The starting design is a 120-residue nanobody (VHH) with no reliably predicted position on its target, a cysteine-rich CPCC domain-containing protein from Bacillaceae. All structures and effects on binding described here are a structure prediction model's estimates, presumably reasonable but not measured.

Target sequence: MKTYMCPVCGYDGLEEEAYDNNFNPSYEICSCCRFEYGYSEDHNVDLGYIVIPNEMREAAFQLYRKQWIEEGAEVGHPEYYPKEFQEKGKVKQEMLIKQLKRLDLPLDNFTFLDYDS

Starting nanobody sequence: QLQLVESGGGLVQAGGSLRLSCTASGRTFSMGWFRQGPGKEREFVARIYVLGRRTYYADSVKGRFTISRDNAKNTLYLQMNSLKSEDTAVYYCAANVRLFRIESGKGVSWGKGTRVTVSS

The predicted pose of the binder on its target:
């Protein structure tokens, strides 16, 4: 079955694209970062909006990702995330780096990846 | 196909308590309760995730109802305390094996419902 990348954490096991071409969220829940498409954008980050505008969607992803990594990159739903990518309820550092590289982001913004959190 | 069987409905006086149960034929990701009162649309009551133990309640039941589950038995519970006549409804168990919110409707299985009547 074809799978899709989570635009928040880089996990490539989503069942549907996070958003369709009309900006409709999938309502899927990422097993890795626990982001809930169509909910977490408004409720799990604070960008100063009650309901974020579509153009702020990427900013919401960035803020949630930063928060999730700073909290230790805890696996949201461990039974649904590959066992080999996780340890003690957290994404293994090597896999986290691999996932973040899929997002084509500057890794120098993730300095805490180099120490125990 | 996932099968859901509710039980525990009945007649109870206002102020009383009931405990609803729902047994699933297999493992689920999310489970929840919805209800439909006379002449009303089906409405969300409560939701629980299997692994996060996170719960969410409709404002109308918050503080009075408690959702829980026993994963070893694939069974969902709804403890209903301080019941009011407004709680009279058919209560439906809902579940999803997929990683989608049950409110989305995607991949959701429904039980047949169990009737709760609260007498004044």
């Amino acid at each position: 079955m074809k799978t899709y990348m989570c635009p928040v954490c880089g996990y490539d096991g989503l069942e549907e694209e996070a958003y369709d071409n009309n900006f409709n969220p999938s309502y899927e829940i990422c097993s890795c970062c626990r982001f809930e498409y169509g909910y977490s954008e408004d409720h799990n980050v604070d960008l100063g909006y009650i309901v974020i505008p579509n153009e702020m969607r990427e900013a919401a992803f960035q803020l949630y990702r930063k928060q999730w990594i700073e909290e230790g990159a805890e696996v949201g739903h461990p039974e649904y995330y590959p066992k080999e990518f996780q340890e003690k309820g957290k994404v293994k550092q090597e896999m986290l780096i691999k996932q973040l590289k899929r997002l084509d982001l500057p890794l120098d913004n993730f300095t805490f990846l180099d120490y125990d959190s | 196909q996932l099968q859901l069987v509710e039980s525990g409905g009945g007649l109870v006086q206002a102020g009383g308590s009931l405990r609803l149960s729902c047994t699933a034929s297999g493992r689920t990701f999310s489970m929840g309760w919805f209800r439909q009162g006379p002449g009303k649309e089906r409405e969300f009551v409560a939701r629980i995730y299997v692994l996060g133990r996170r719960t969410y309640y409709a404002d109308s039941v918050k503080g009075r109802f408690t959702i829980s589950r026993d994963n070893a038995k694939n069974t969902l519970y709804l403890q209903m305390n301080s019941l009011k006549s407004e709680d009279t409804a058919v209560y439906y168990c809902a579940a999803n094996v997929r990683l989608f919110r049950i409110e989305s409707g995607k991949g959701v299985s429904w039980g047949k419902g169990t009737r709760v009547t609260v007498s004044s």

Residues are numbered sequentially along each chain, not by an antibody scheme. Each step makes one change to the incumbent, the best design so far, and is judged against it.

The first step, L99V, shortens a leucine in the binder's CDR3 whose contacts cannot be assigned. The predicted effect of L99V against the target is unfavorable, and leucine stays. The variant has no dependable pose either, so no contact explains the result.

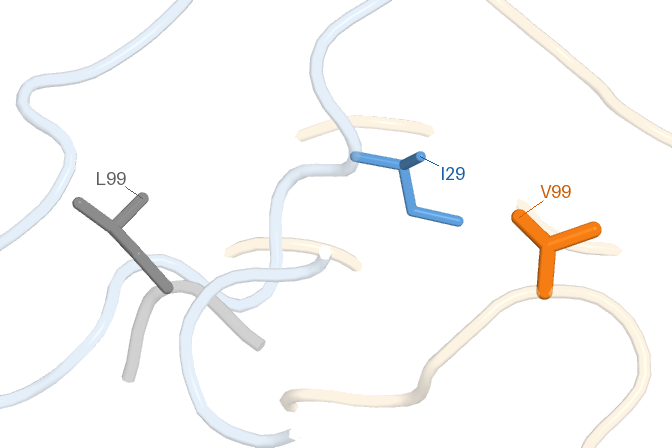
L99V near target I29, with the old binder laid onto the new pose, the old side chain gray, the new one orange and target residues blue. Throughout, dashed lines are the polar contacts of just the one model drawn; the description keeps to bonds found in a majority of the models.

V50K puts a positive charge in CDR2, replacing a valine with no established partner. Here V50K lowers predicted binding and is dropped. The placement of the nanobody remains too uncertain to suggest a cause.

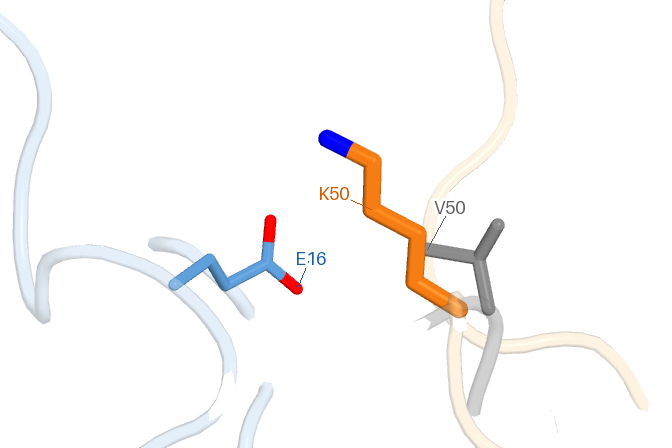
V50K near target E16, with the old binder laid onto the new pose.

T28D puts a negative charge in CDR1, where the threonine's contacts are likewise unknown. Once T28D is in the sequence, affinity is expected to be lower, so the starting design remains the incumbent. Again there is no trustworthy interface to interpret.

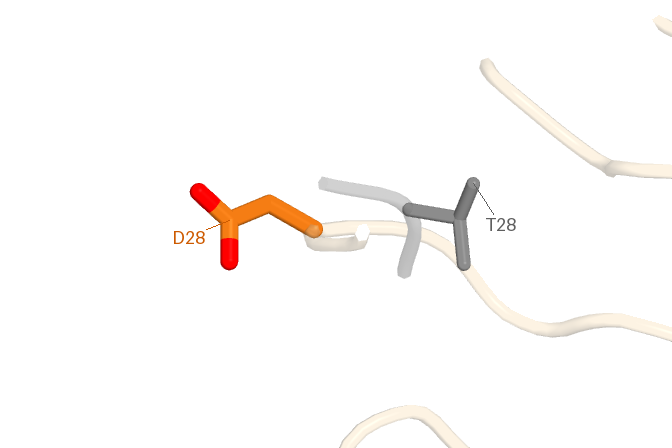
T28D, with the old binder laid onto the new pose and no target residue close enough to draw.

G52D adds an acidic side chain at a CDR2 glycine with no assignable contacts. G52D greatly strengthens modelled binding to the target and is carried forward. The nanobody now takes a well-defined pose, in which D52 forms a salt bridge with target R34. This charge pair plausibly helps fix the binder's orientation, although losing a flexible glycine may also steady the loop.

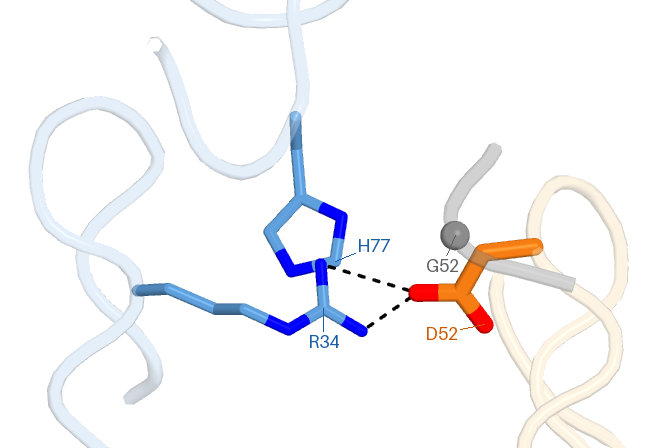
G52D with target R34 and H77.

L51K replaces the neighboring binder leucine, which rests against target E79. For L51K, the model expects binding to rise, and the incumbent becomes L51K/G52D. The lysine only grazes E79, with no salt bridge. A positive, easily hydrated side chain probably suits the surroundings of this glutamate better than a hydrophobic one, even without close pairing.

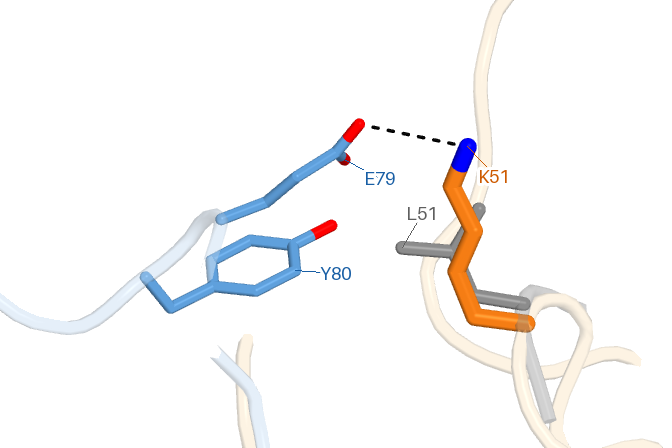
L51K with target E79 and Y80.

R101D reverses a charge in CDR3. The binder's arginine lies against target I29, E36 and Y39, forms a salt bridge with E36, and shares a backbone hydrogen bond with Y27. The computed effect of R101D on binding is unfavorable, and it is rejected. Aspartate keeps the backbone bond but loses the packing and brings a negative charge close to E36, which likely turns attraction into repulsion.

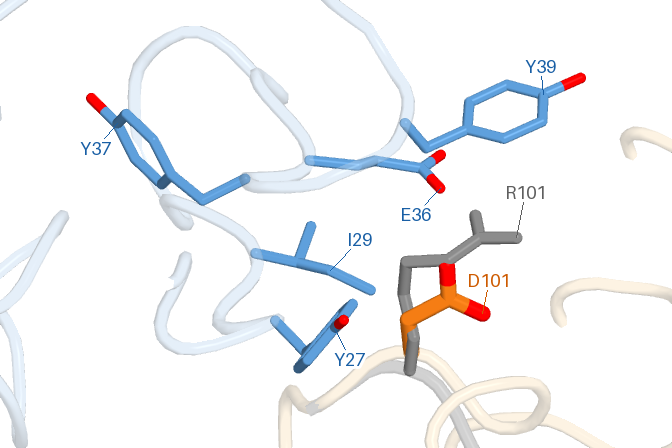
R101D with target Y27, I29, E36, Y37 and Y39.

R101S replaces the same arginine, the partner of target E36, with a small neutral residue. Against this target, R101S is predicted to be unfavorable, so arginine stays. The backbone bond to target Y27 survives without the salt bridge or packing, and binder L99 shifts from target S31 to H77. Avoiding repulsion is apparently not enough, which suggests that the arginine side chain itself contributes.

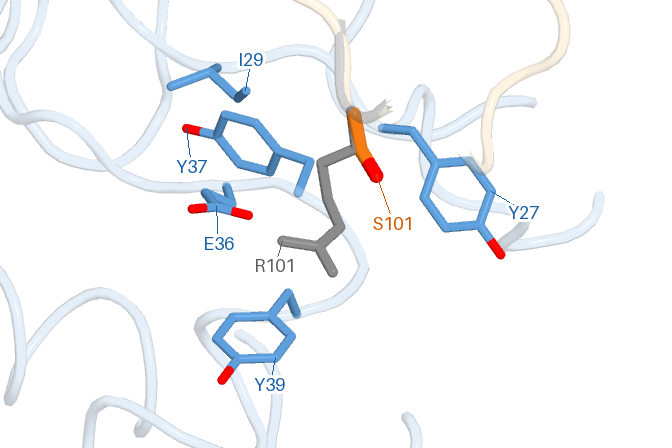
R101S with target Y27, I29, E36, Y37 and Y39.

F29W enlarges a CDR1 ring that nestles against target I29, H77 and Y80. Here F29W lowers computed binding and is not kept. Tryptophan touches the same residues, while binder L99 gains contact with target H77 and binder R54 loses contact with target R34. The larger ring may displace its neighbors without finding any new partner of its own.

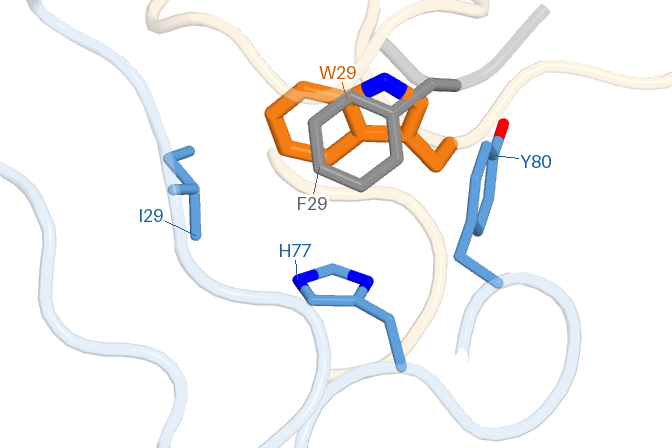
F29W with target I29, H77 and Y80.

F100D removes a CDR3 ring that lies across target E15, E16, S26, Y27 and E28. With F100D in the sequence, predicted affinity is far lower, and the incumbent stands. The model can no longer place the nanobody reliably. The likely cause is the loss of a broad packing surface together with the arrival of a carboxylate among glutamates.

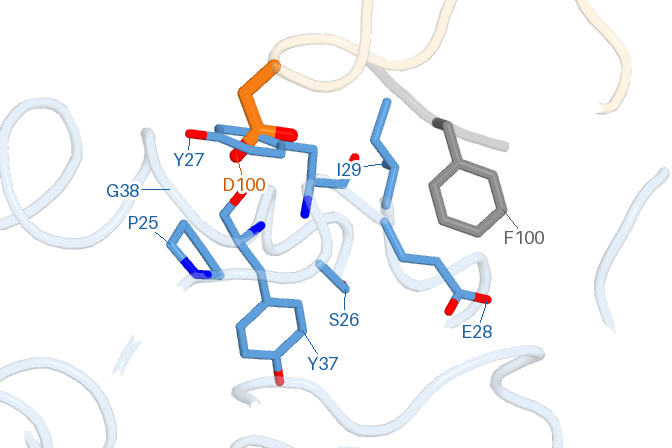
F100D laid onto the earlier design's pose, with target residues including S26, Y27, E28 and I29.

L99V is now made in the L51K/G52D background, where the leucine contacts target I29, S31 and Y80 and bonds backbone to backbone with I29. L99V greatly weakens predicted binding to the target and is discarded. Valine retains these interactions except for the S31 contact, and binder R101 loses its packing and salt bridge with target E36. The shorter, β-branched side chain may fill the site poorly and shift the adjoining loop.

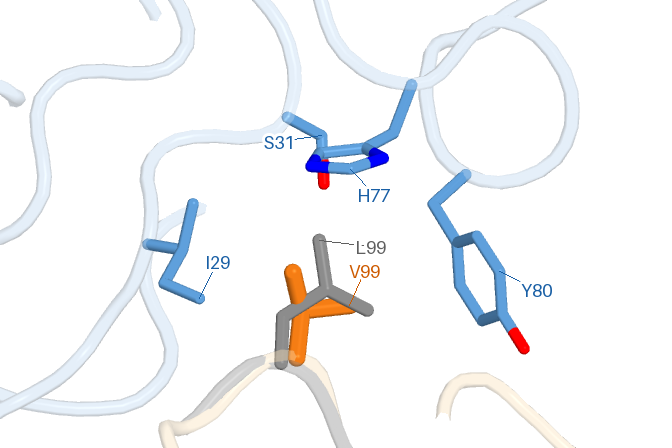
L99V with target I29, S31, H77 and Y80.

R98S removes a CDR3 arginine that forms a salt bridge with target E15. For R98S, the model expects binding to fall sharply, and R98 is retained. Serine finds no lasting contact. The binder also loses L99's packing against target I29, R101's salt bridge to E36 and K106's hydrogen bond to the S26 backbone. The pairing with E15 thus seems to help position much of CDR3.

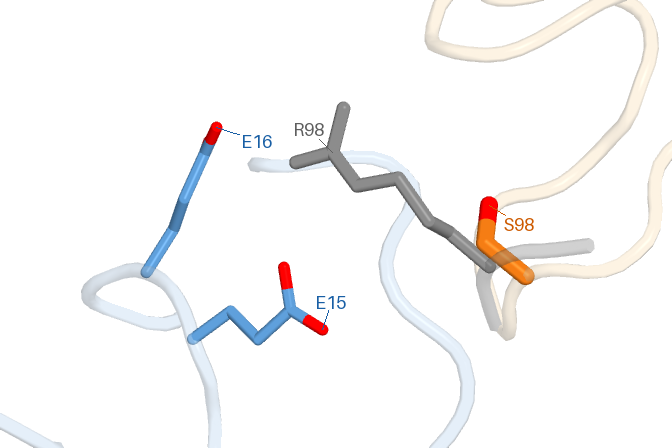
R98S with target E15 and E16.

R54A trims a CDR2 arginine that presses against target R34, another positive residue. The predicted effect of R54A on binding is strongly favorable, and the incumbent becomes L51K/G52D/R54A. Alanine makes only marginal contact with R34. Binder Y49 gains packing against target H77, while binder R47 loses its salt bridge to target E36. Relief of charge repulsion near binder D52's salt bridge probably outweighs that loss.

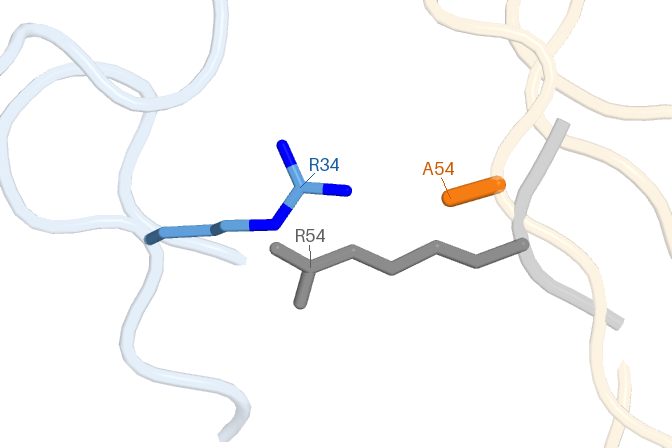
R54A with target R34.

A54S adds a hydroxyl to that alanine, which scarcely reaches target R34. Against the target, A54S has essentially no predicted effect, so alanine stays. Serine brushes R34 just as lightly. This fits the idea that the benefit at this position comes from removing arginine, with either small neutral residue serving about equally well.

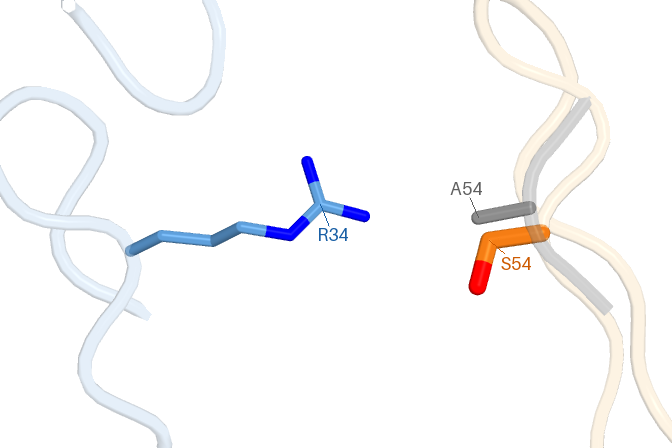
A54S with target R34.

L99N substitutes a polar side chain of similar size for the leucine, which in this incumbent contacts target S31 and Y80 and bonds to the I29 backbone. Here L99N lowers modelled binding by a wide margin and is rejected. The variant has no dependable pose. An amide is costly to withdraw from water, so the site probably needs leucine's nonpolar character as well as its reach.

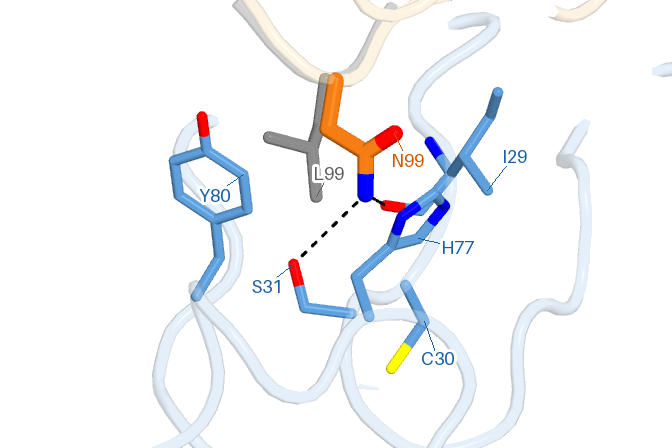
L99N with target I29, C30, S31, H77 and Y80.

R101F puts an aromatic ring in place of the arginine, which now lies against target Y27, I29, E36 and Y39 and pairs its charge with E36. Once R101F is in the sequence, affinity is expected to be much lower, and the change is dropped. Phenylalanine preserves those packing contacts and the backbone bond to Y27, but not the salt bridge. Binder Y56 gains a hydrogen bond to E36 and binder K106 meets target E16, while binder F100 leaves target S26. Together with the aspartate and serine variants, this suggests that the positive charge matters and bulk cannot replace it.

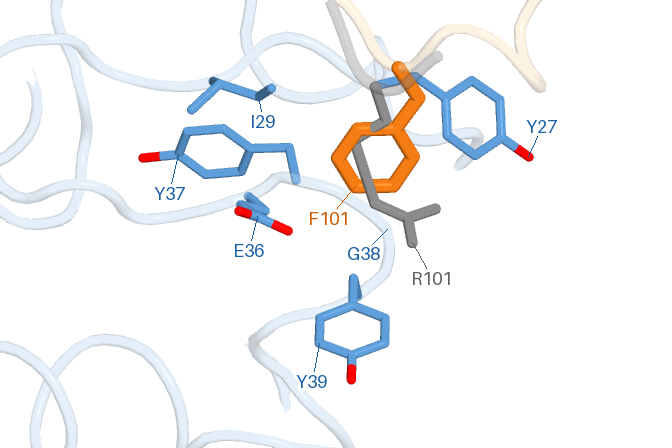
R101F with target residues including Y27, I29, E36 and Y39.

Y56V shrinks a binder tyrosine at the end of CDR2 that leans on target Y39. Y56V leaves predicted binding to the target about unchanged, and the incumbent keeps its tyrosine. Valine makes no persistent target contact, so the meeting of the two rings appears to contribute little.

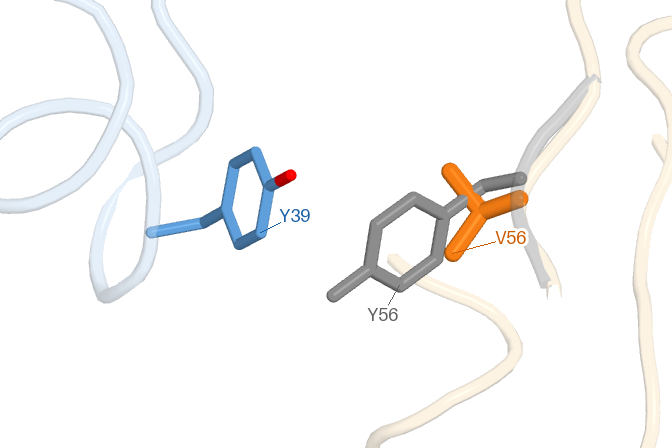
Y56V with target Y39.

F29Y adds a hydroxyl to the CDR1 ring seated against target I29, H77 and Y80. For F29Y, the model expects binding to fall steeply, and phenylalanine stays. Tyrosine keeps that packing and hydrogen-bonds to H77, and binder V97 gains a backbone hydrogen bond to Y80. However, binder Y49 loses contact with H77, as does binder F100 with target S26. As with tryptophan, the extra bulk may disturb the surrounding fit, at a cost the new bonds do not repay.

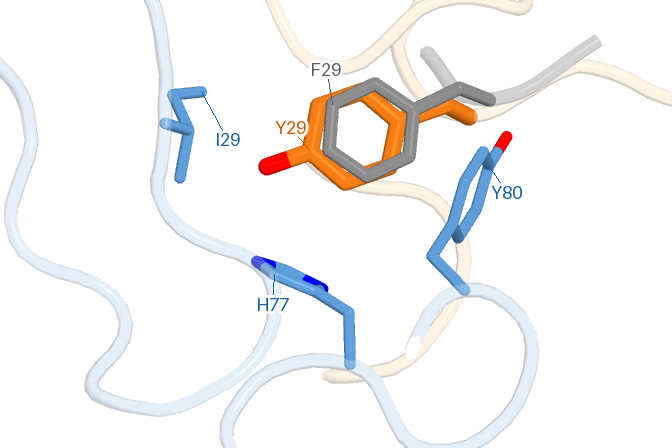
F29Y with target I29, H77 and Y80.

L99P places a rigid ring where the binder's leucine meets target S31 and Y80 and pairs with the I29 backbone. The computed effect of L99P on binding is strongly unfavorable, and it is not adopted. A backbone bond to I29 persists, but the side-chain packing disappears, as does binder Y49's contact with target H77. Binder R47, V97 and R101 gain polar links to target E36, Y80 and the G38 backbone, respectively. These apparently cannot make up for the nonpolar fit of leucine, which valine and asparagine also fail to reproduce.

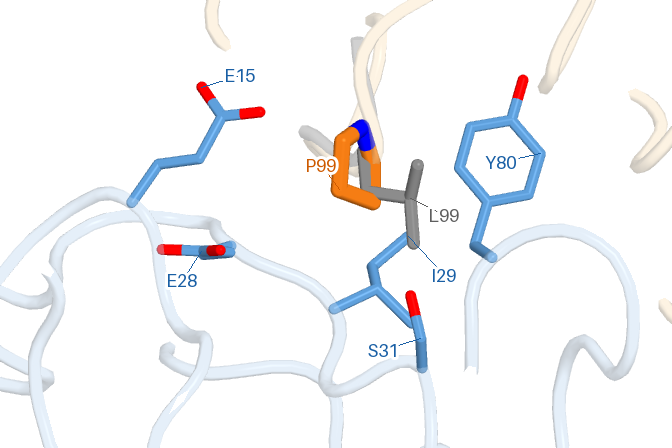
L99P with target E15, E28, I29, S31 and Y80.

The best design in the series is L51K/G52D/R54A, which has a confidently modelled interface and is predicted to bind far better than the start.

Final nanobody sequence: QLQLVESGGGLVQAGGSLRLSCTASGRTFSMGWFRQGPGKEREFVARIYVKDRATYYADSVKGRFTISRDNAKNTLYLQMNSLKSEDTAVYYCAANVRLFRIESGKGVSWGKGTRVTVSS

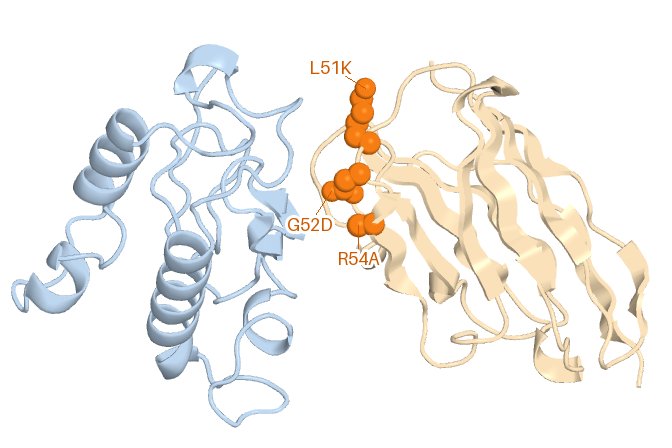
The whole final complex, with the target pale blue, the binder pale orange and the side chains of L51K/G52D/R54A as orange spheres.

The predictions favor a binder whose CDR3 runs along the target's Y27–I29 strand, held by backbone hydrogen bonds from binder positions 99 and 101. They favor leucine at 99 against target S31 and Y80, and a broad ring such as phenylalanine at 100. Positive side chains flank this core, with binder R98 pairing with target E15 and R101 with E36. In CDR1, phenylalanine at 29 suits target I29, H77 and Y80 better than either larger aromatic residue. Binder K106 pairs with target E16, binder Y49 contacts target I29, E36 and H77, and binder S104 rests on target Y27, although no step tests these directly.

In CDR2, the predictions favor matching the local charge: aspartate at 52 for target R34, lysine at 51, which in the final model lies against target E79, and a small neutral residue at 54. Binder position 56 tolerates the loss of its ring. The choices to avoid are a positive charge beside target R34, acidic residues at binder positions 100 and 101, removal of the arginine at 98 or 101, and shorter or polar side chains at 99.